# Fitting a helical minibinder to ribosomal protein S23

Let's begin with a tyrosine. It sat near the start of a helix in our target, the bacterial 30S ribosomal protein S23, and offered both an aromatic face to lean on and a hydroxyl for hydrogen bonding. Across it lay the second helix of a 67-residue minibinder. Every structure and binding effect I'll describe was computed, and none was measured.

Here is the target: MEKKPIKTFEDLYVWTRAIELVQQVYLLTQGDKLSQDLGLCDQLRRASISISTNIAVGFERYSRREYINFLKIAKGSTAAVRSLLKVALEVGYIEQAECEELYNSAVKLSRMLAIQIQALNKSL

And here is the starting binder: SSAEERIAEYRRQARRIKRKLGRKFRRFAATSSGEESDRLFDEILELLNMLDELNYDHDEFLRRLRQ

Predicted starting complex, target first:
Amino acid sequence: MEKKPIKTFEDLYVWTRAIELVQQVYLLTQGDKLSQDLGLCDQLRRASISISTNIAVGFERYSRREYINFLKIAKGSTAAVRSLLKVALEVGYIEQAECEELYNSAVKLSRMLAIQIQALNKSL
Amino acid sequence: SSAEERIAEYRRQARRIKRKLGRKFRRFAATSSGEESDRLFDEILELLNMLDELNYDHDEFLRRLRQ
């Protein structure tokens, strides 16, 4: 595995995975039943965007402590996505398979963020 | 089996990256220079990025194996 320099937040693998989750959430919220609940769609979209945005904003901060804090916020937003997906499932807006796919993507993202947060805390 | 070989290779690569991270963090704690500290931090980010990719690829491999 080759080492790659990290020049911008776009070079972060975790950011790329977060953007992919945003795309999946936007596709999900265009489904027939879910699209009609504008409030839930807005919450899902905002929670997913919050993940990628906080990774990006954190990367652009000048201090390591601030970067870690923004990663923690991003991690919290992965839980928001997971919870909102379960709401959409339980009220009958989406199918089990759709929910599981995105839910598992959010779990993986949360795990990636936890590993970075834990490791980077050693630099403080 | 081929699956067992892939899992063993993942474990070897993950341990190697984690050992490199450990060495970087020890040097980080010993550093008195702001420039050296920033360079070490960049190297730590690169290693964490590699670990993220490795873990993601491994998780995808395991998911496909169950299908």

Each mutant was made from the best binder so far, which I'll call the template.

## Along the second helix

The first mutant combined S37A and D52A. The binder's Ser37 had hydrogen-bonded to target Arg64, while its Asp52 lay against target Tyr13 and Met112 and hydrogen-bonded to Gln116. Predicted binding, given these mutations, stayed about level, so the template stood. Ala37 made no lasting contact, and Ala52 kept only the target's Tyr13. The lost hydrogen bonds may have been worth little, or been offset by a new one from the backbone of binder Leu48 to target Gln116.

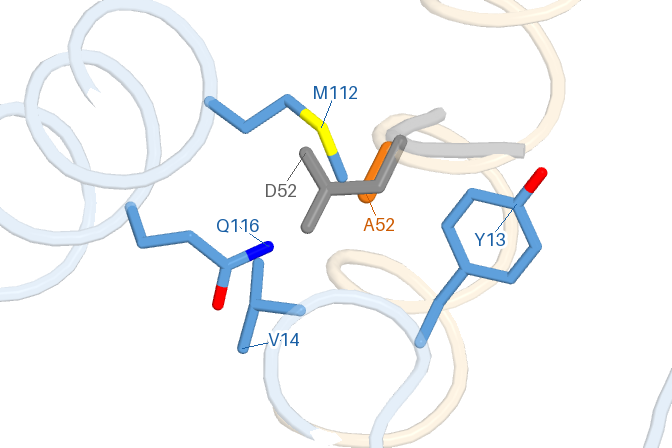
D52A is shown with the old side chain in gray, the new one in orange, and target Tyr13, Val14, Met112 and Gln116 in blue. Only one of the repeated predictions is pictured each time, with dashes for its possible hydrogen bonds; some don't hold up in repeat predictions, and the text doesn't count them.

## The target's C-terminal helix and its neighbors

Next came F28R with L48V. Phe28, on the binder's first helix, had rested against target Arg64 and Ser123, and Leu48, on the second, against target Gln116, Ala119 and Leu120. Versus the template, this mutant was predicted to bind far better, and it took over. Arg28 hydrogen-bonded to the target's backbone at Ser123 and Leu124. Val48 kept only target Gln116, while binder Ile44 gained contact with target Ala119 and Ser123. Arginine plausibly suited the exposed carbonyls at a helix end, and valine may have let the helices settle together, but I can't divide the credit.

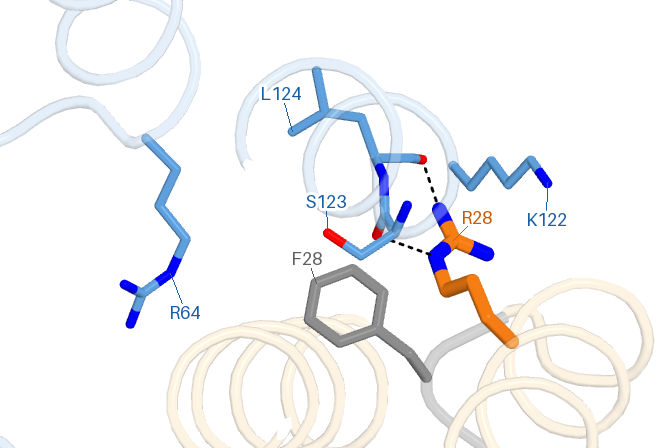
F28R is shown with target Arg64, Lys122, Ser123 and Leu124.

Now consider F25V with Y56D. The binder's Phe25 had touched target Ala119 and Lys122, and its Tyr56 had leaned on target Arg17 and hydrogen-bonded to it. The substitutions enhanced predicted affinity, and both were carried forward. Asp56 formed salt bridges with target Arg17 and Lys108 and a hydrogen bond to Tyr13, so a carboxylate seemed well matched to this basic patch. Val25 kept the old contacts and added target Ser123, whose backbone now bonded to that of binder Ala29. Binder Arg28 traded its bonds to the target backbone for one to that serine's side chain. Either mutation could have supplied the gain.

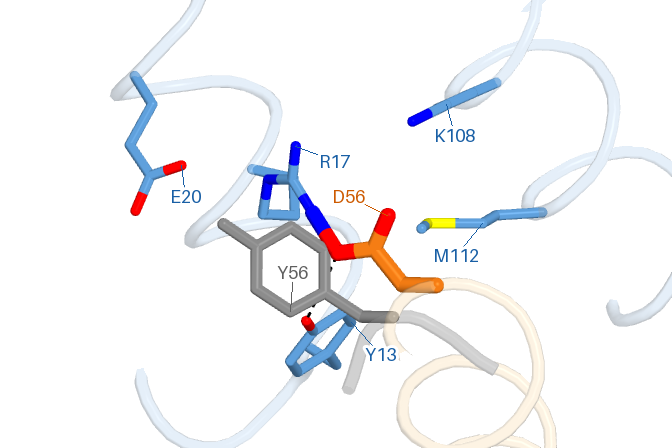
Y56D is shown with target Tyr13, Arg17, Lys108 and Met112.

Then R28L was paired with D59P. The binder's Arg28 had that hydrogen bond to target Ser123, and its Asp59 had a salt bridge to target Arg111. When these mutations were made, computed binding went down sharply, and neither was kept. Leu28 touched target Arg64 and Ser123 without hydrogen bonding, Pro59 found no regular partner, and the backbone bond from binder Ala29 disappeared. Proline lacks the amide hydrogen a helix needs, so damage to the second helix may have compounded the lost polar contacts.

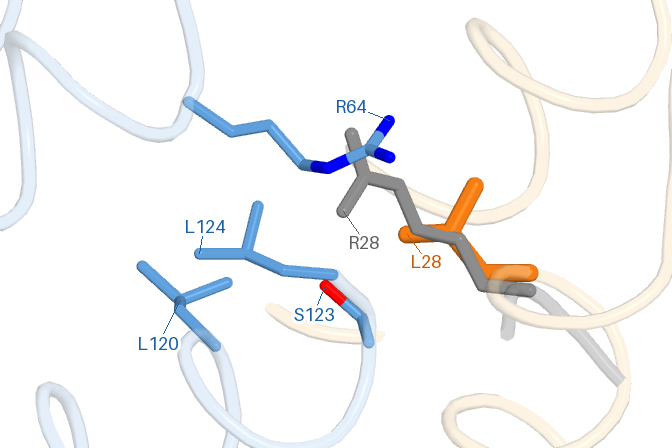
R28L is shown with target Arg64, Leu120, Ser123 and Leu124.

## Beside the target's N-terminal tail

The next mutant carried A29M and E46V. The binder's Ala29 had sat backbone to backbone with target Ser123, while its Glu46 paired with target Lys3 and touched Lys4 and Pro5. Bearing these substitutions, the binder was predicted to bind less strongly, and the template stayed. Met29 touched target Lys122 and Ser123 but lost the backbone hydrogen bond, and Val46 merely rested against target Lys3. Perhaps methionine was too bulky for that close approach, or the branched valine sat poorly in a helix.

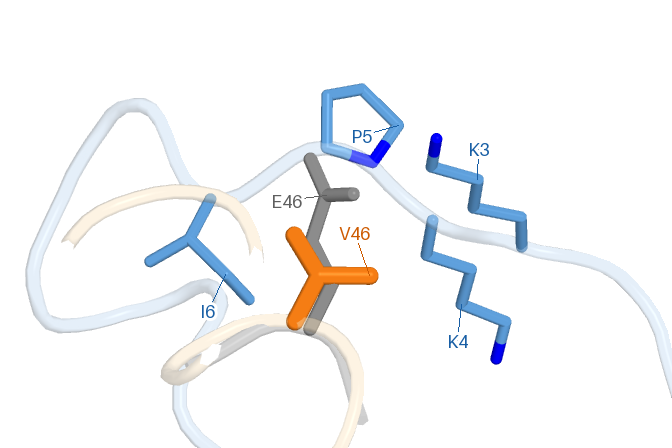
E46V is shown with target Lys3, Lys4, Pro5 and Ile6.

What about D42Y on its own? The binder's Asp42 had only grazed target Arg64. With this mutation, binding was expected to improve, and the mutant became the template. Tyr42 lay against target Ile6 and hydrogen-bonded to Arg64. Here we can credit a single mutation. The likely reason was reach, since tyrosine could serve a nonpolar and a polar partner across a gap that the short aspartate hardly spanned.

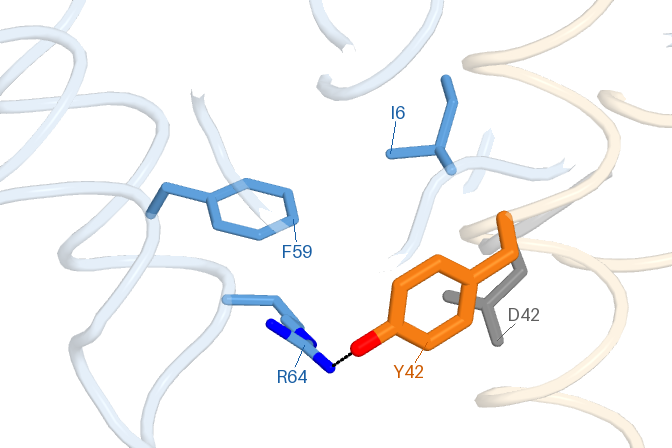
D42Y is shown with target Ile6, Phe59 and Arg64.

## Around the target's Tyr13 and Ala119

E53Y replaced a binder glutamate that had lain against target Tyr13. Modelled binding, given this mutation, stayed roughly level, and the template was unchanged. Tyr53 kept that contact and also reached target Met1. A chain end is often mobile, which may be why touching it earned so little.

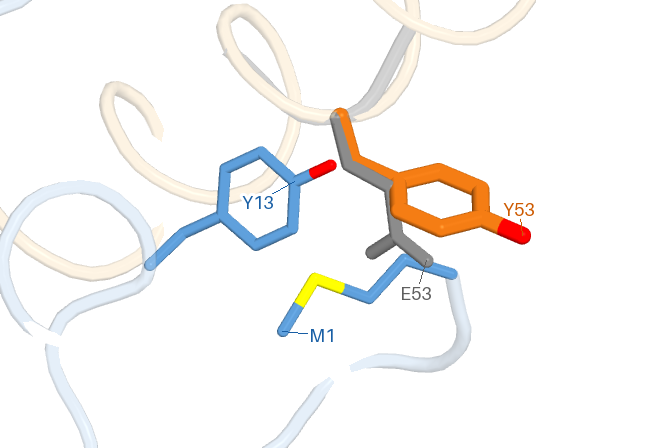
E53Y is shown with target Met1 and Tyr13.

Next door came L51Y and D52F. The binder's Leu51 had just brushed target Ile115, and its Asp52 had touched target Tyr13 and Met112. Versus the template, the mutant was predicted to bind about equally well, and it wasn't adopted. Tyr51 remained marginal, while Phe52 spread over target Tyr13, Val14, Met112 and Ile115. The contacts don't explain why that extra packing brought no gain.

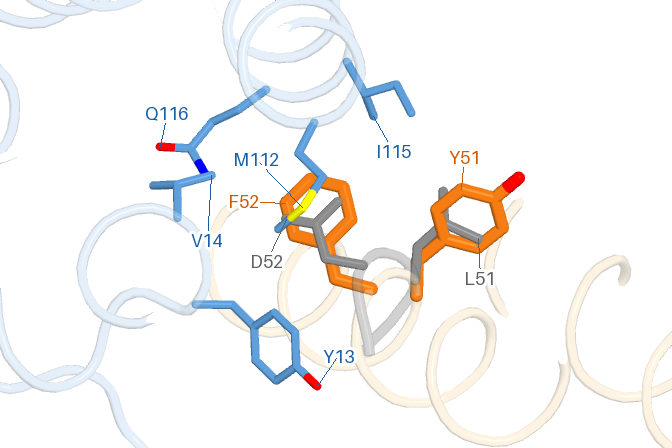
D52F and L51Y are shown with target Tyr13, Val14, Met112 and Ile115.

Over on the binder's first helix, L21F enlarged a leucine that had scarcely reached target Ala119. The substitution reduced predicted affinity and was set aside. Phe21 actually made fuller contact with that alanine, so lost packing wasn't the explanation. The rigid ring may have fitted awkwardly, but that's a guess.

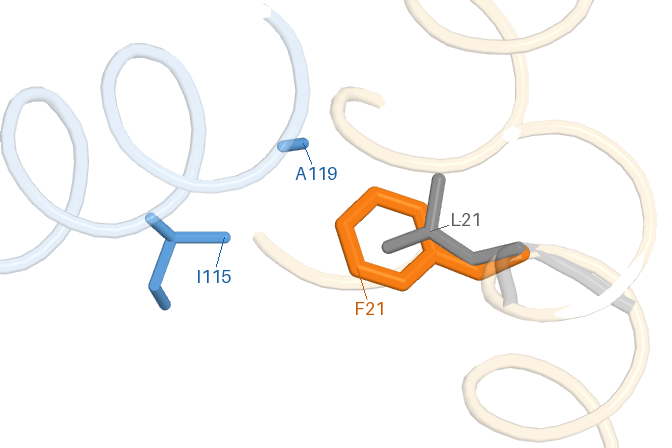
L21F is shown with target Ile115 and Ala119.

D52A then returned, alongside S33D. Ser33, in the binder's loop, had no persistent target contact, and Asp52 still lay on the target's Tyr13 and Met112. When both mutations were made, computed binding essentially stayed put, as did the template. Asp33 found no partner either, and Ala52 retained both neighbors. Apparently position 52 didn't need its carboxylate.

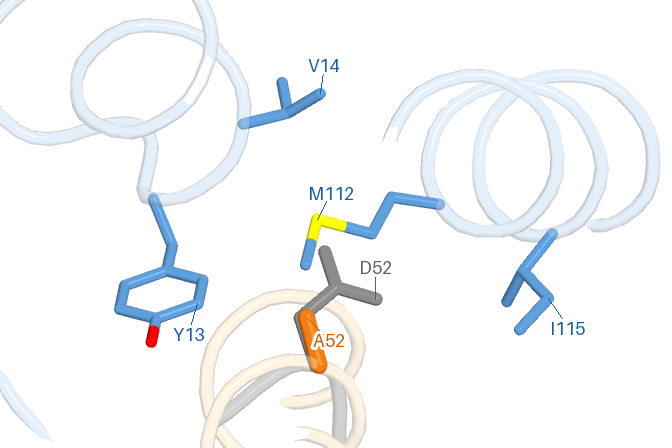
D52A is shown with target Tyr13, Val14, Met112 and Ile115.

## The target's Arg64, Leu120 and the surrounding surface

Now take F41I with E46K. The binder's Phe41 had nestled among target Arg64, Tyr67 and Leu120, and its Glu46 had paired with target Lys3 while touching Pro5 and Ile6. Bearing these mutations, the binder was predicted to bind far less strongly, and both were dropped. Of those target residues, Ile41 kept only Arg64 and Lys46 only Pro5. Binder Tyr42 also lost its hydrogen bond. Isoleucine probably couldn't fill the ring's space, and lysine brought positive charge toward a lysine-rich tail, so either could have hurt.

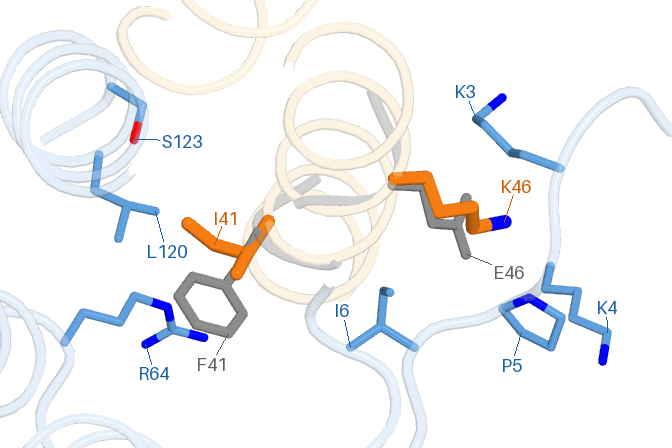
E46K and F41I are shown with target Lys3, Pro5, Arg64 and Leu120.

F41P came with D56R. It replaced that same ring, along with the binder aspartate that had bonded to target Tyr13 and Arg17. With this pair, binding was expected to be severely compromised, and the template held. No reliable bound arrangement emerged, so I have no new contacts to describe. Proline likely disturbed the helix, and arginine would have faced a like charge in target Arg17.

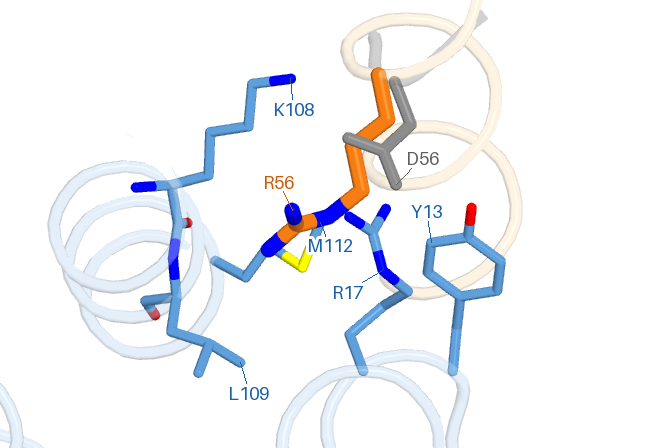
D56R is laid onto the template's pose, with target Tyr13, Arg17, Lys108 and Met112.

Another mutant joined F41E to L45F. The binder's Leu45, a turn along from Phe41, had touched target Gln116 and shared target Leu120 with that ring. Predicted binding, given these mutations, dropped steeply, and neither was retained. The mutant couldn't be placed on the target with any certainty. Burying a charge beside a leucine was probably costly, and the larger Phe45 may have added crowding.

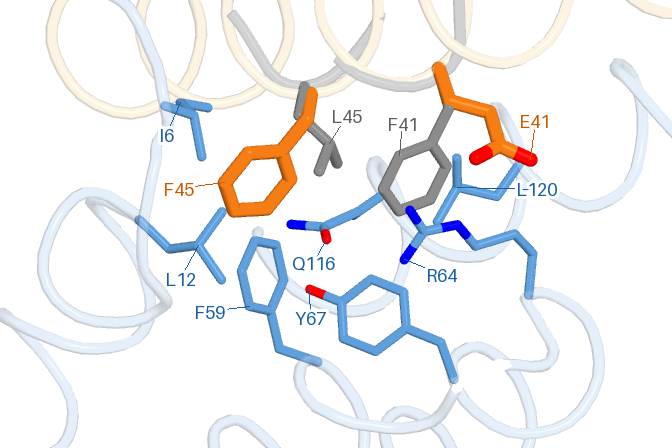
L45F and F41E are laid onto the template's pose, with target Arg64, Tyr67, Gln116 and Leu120.

Out on the flanks were V25E and E53W. The binder's Val25 had touched target Ala119, Lys122 and Ser123, and its Glu53 had touched target Tyr13. Versus the template, this mutant bound about equally well in the prediction, and it didn't replace it. Glu25 kept the same neighbors, and Trp53 added target Met1, as tyrosine had. Both positions were presumably exposed enough to accept quite different side chains.

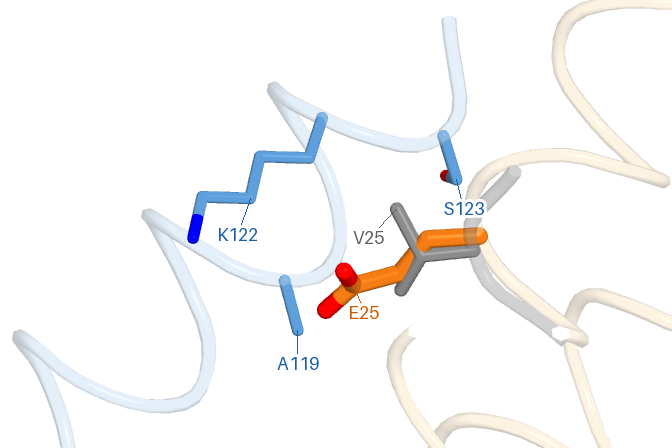
V25E is shown with target Ala119, Lys122 and Ser123.

F41E also appeared with L45V, again changing the binder's phenylalanine and leucine that had met over target Leu120. These substitutions greatly reduced computed affinity and were discarded. Once more, the binder's placement was too uncertain to read contacts from. Since the result was the same whether position 45 grew or shrank, I suspect the shared glutamate, although it was never tried alone.

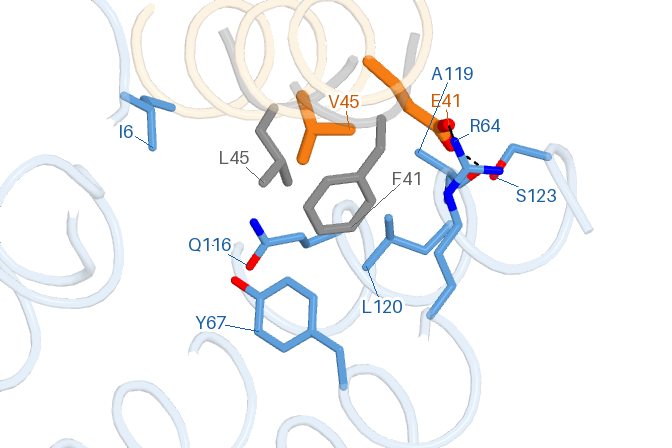
F41E and L45V are laid onto the template's pose, with target Arg64, Tyr67, Gln116 and Leu120.

## Opposite the target's Lys3

E46L changed only the binder glutamate that had formed a salt bridge with target Lys3 and touched Pro5 and Ile6. When it was made, predicted binding stayed about where it was, and the template remained. Leu46 lay along target Lys3 and Lys4, while binder Leu45 gained contact with target Ile6 and binder Asp59 paired with target Arg111. The original salt bridge thus seemed replaceable, which suggests that its loss alone didn't explain the mutants containing E46V or E46K.

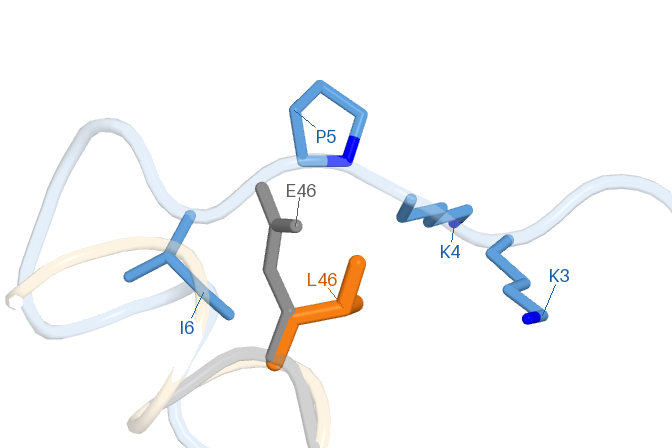
E46L is shown with target Lys3, Lys4, Pro5 and Ile6.

## The whole interface

The best design was the template that emerged with D42Y. It carried F25V, F28R, D42Y, L48V and Y56D, had a confidently modelled interface, and was predicted to bind far better than the starting binder.

Here is its sequence: SSAEERIAEYRRQARRIKRKLGRKVRRRAATSSGEESDRLFYEILELVNMLDELNDDHDEFLRRLRQ

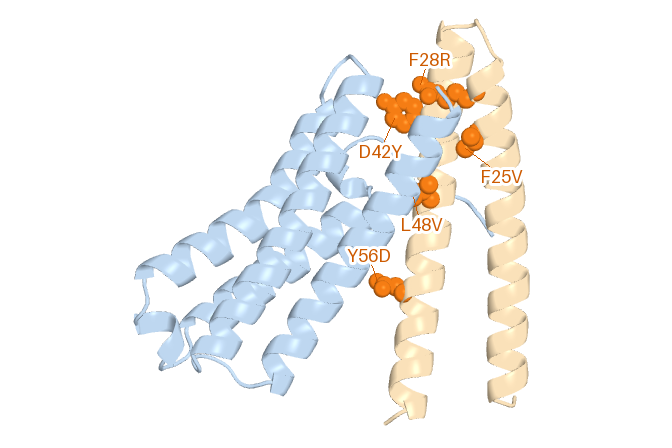
The whole final complex is shown with the target in pale blue, the binder in pale orange, and the side chains that differ from the start as orange spheres.

So what does this target want? At the center, the predictions favored nonpolar cover for target Leu120, supplied by the binder's Phe41 and Leu45, with a tyrosine at 42 reaching target Ile6 and Arg64. At the target's C-terminal helix, they favored compact binder residues at 25, 29 and 48 and a hydrogen-bonding arginine at 28. Facing target Tyr13 and Arg17, they favored an aspartate at 56. Apart from Tyr42, these preferences came from paired mutations, so hold them a little loosely. The binder's Asn49 hydrogen-bonded to the target backbone at Asp11 and Tyr13, but it was never varied.

Larger aromatic residues at binder positions 51 to 53 brought no predicted benefit, and phenylalanine at 21 was disfavored. The predictions went most strongly against mutants that gave up the ring at 41, put proline into the second helix, or turned a positive side chain toward the target's lysines and arginines from position 46 or 56.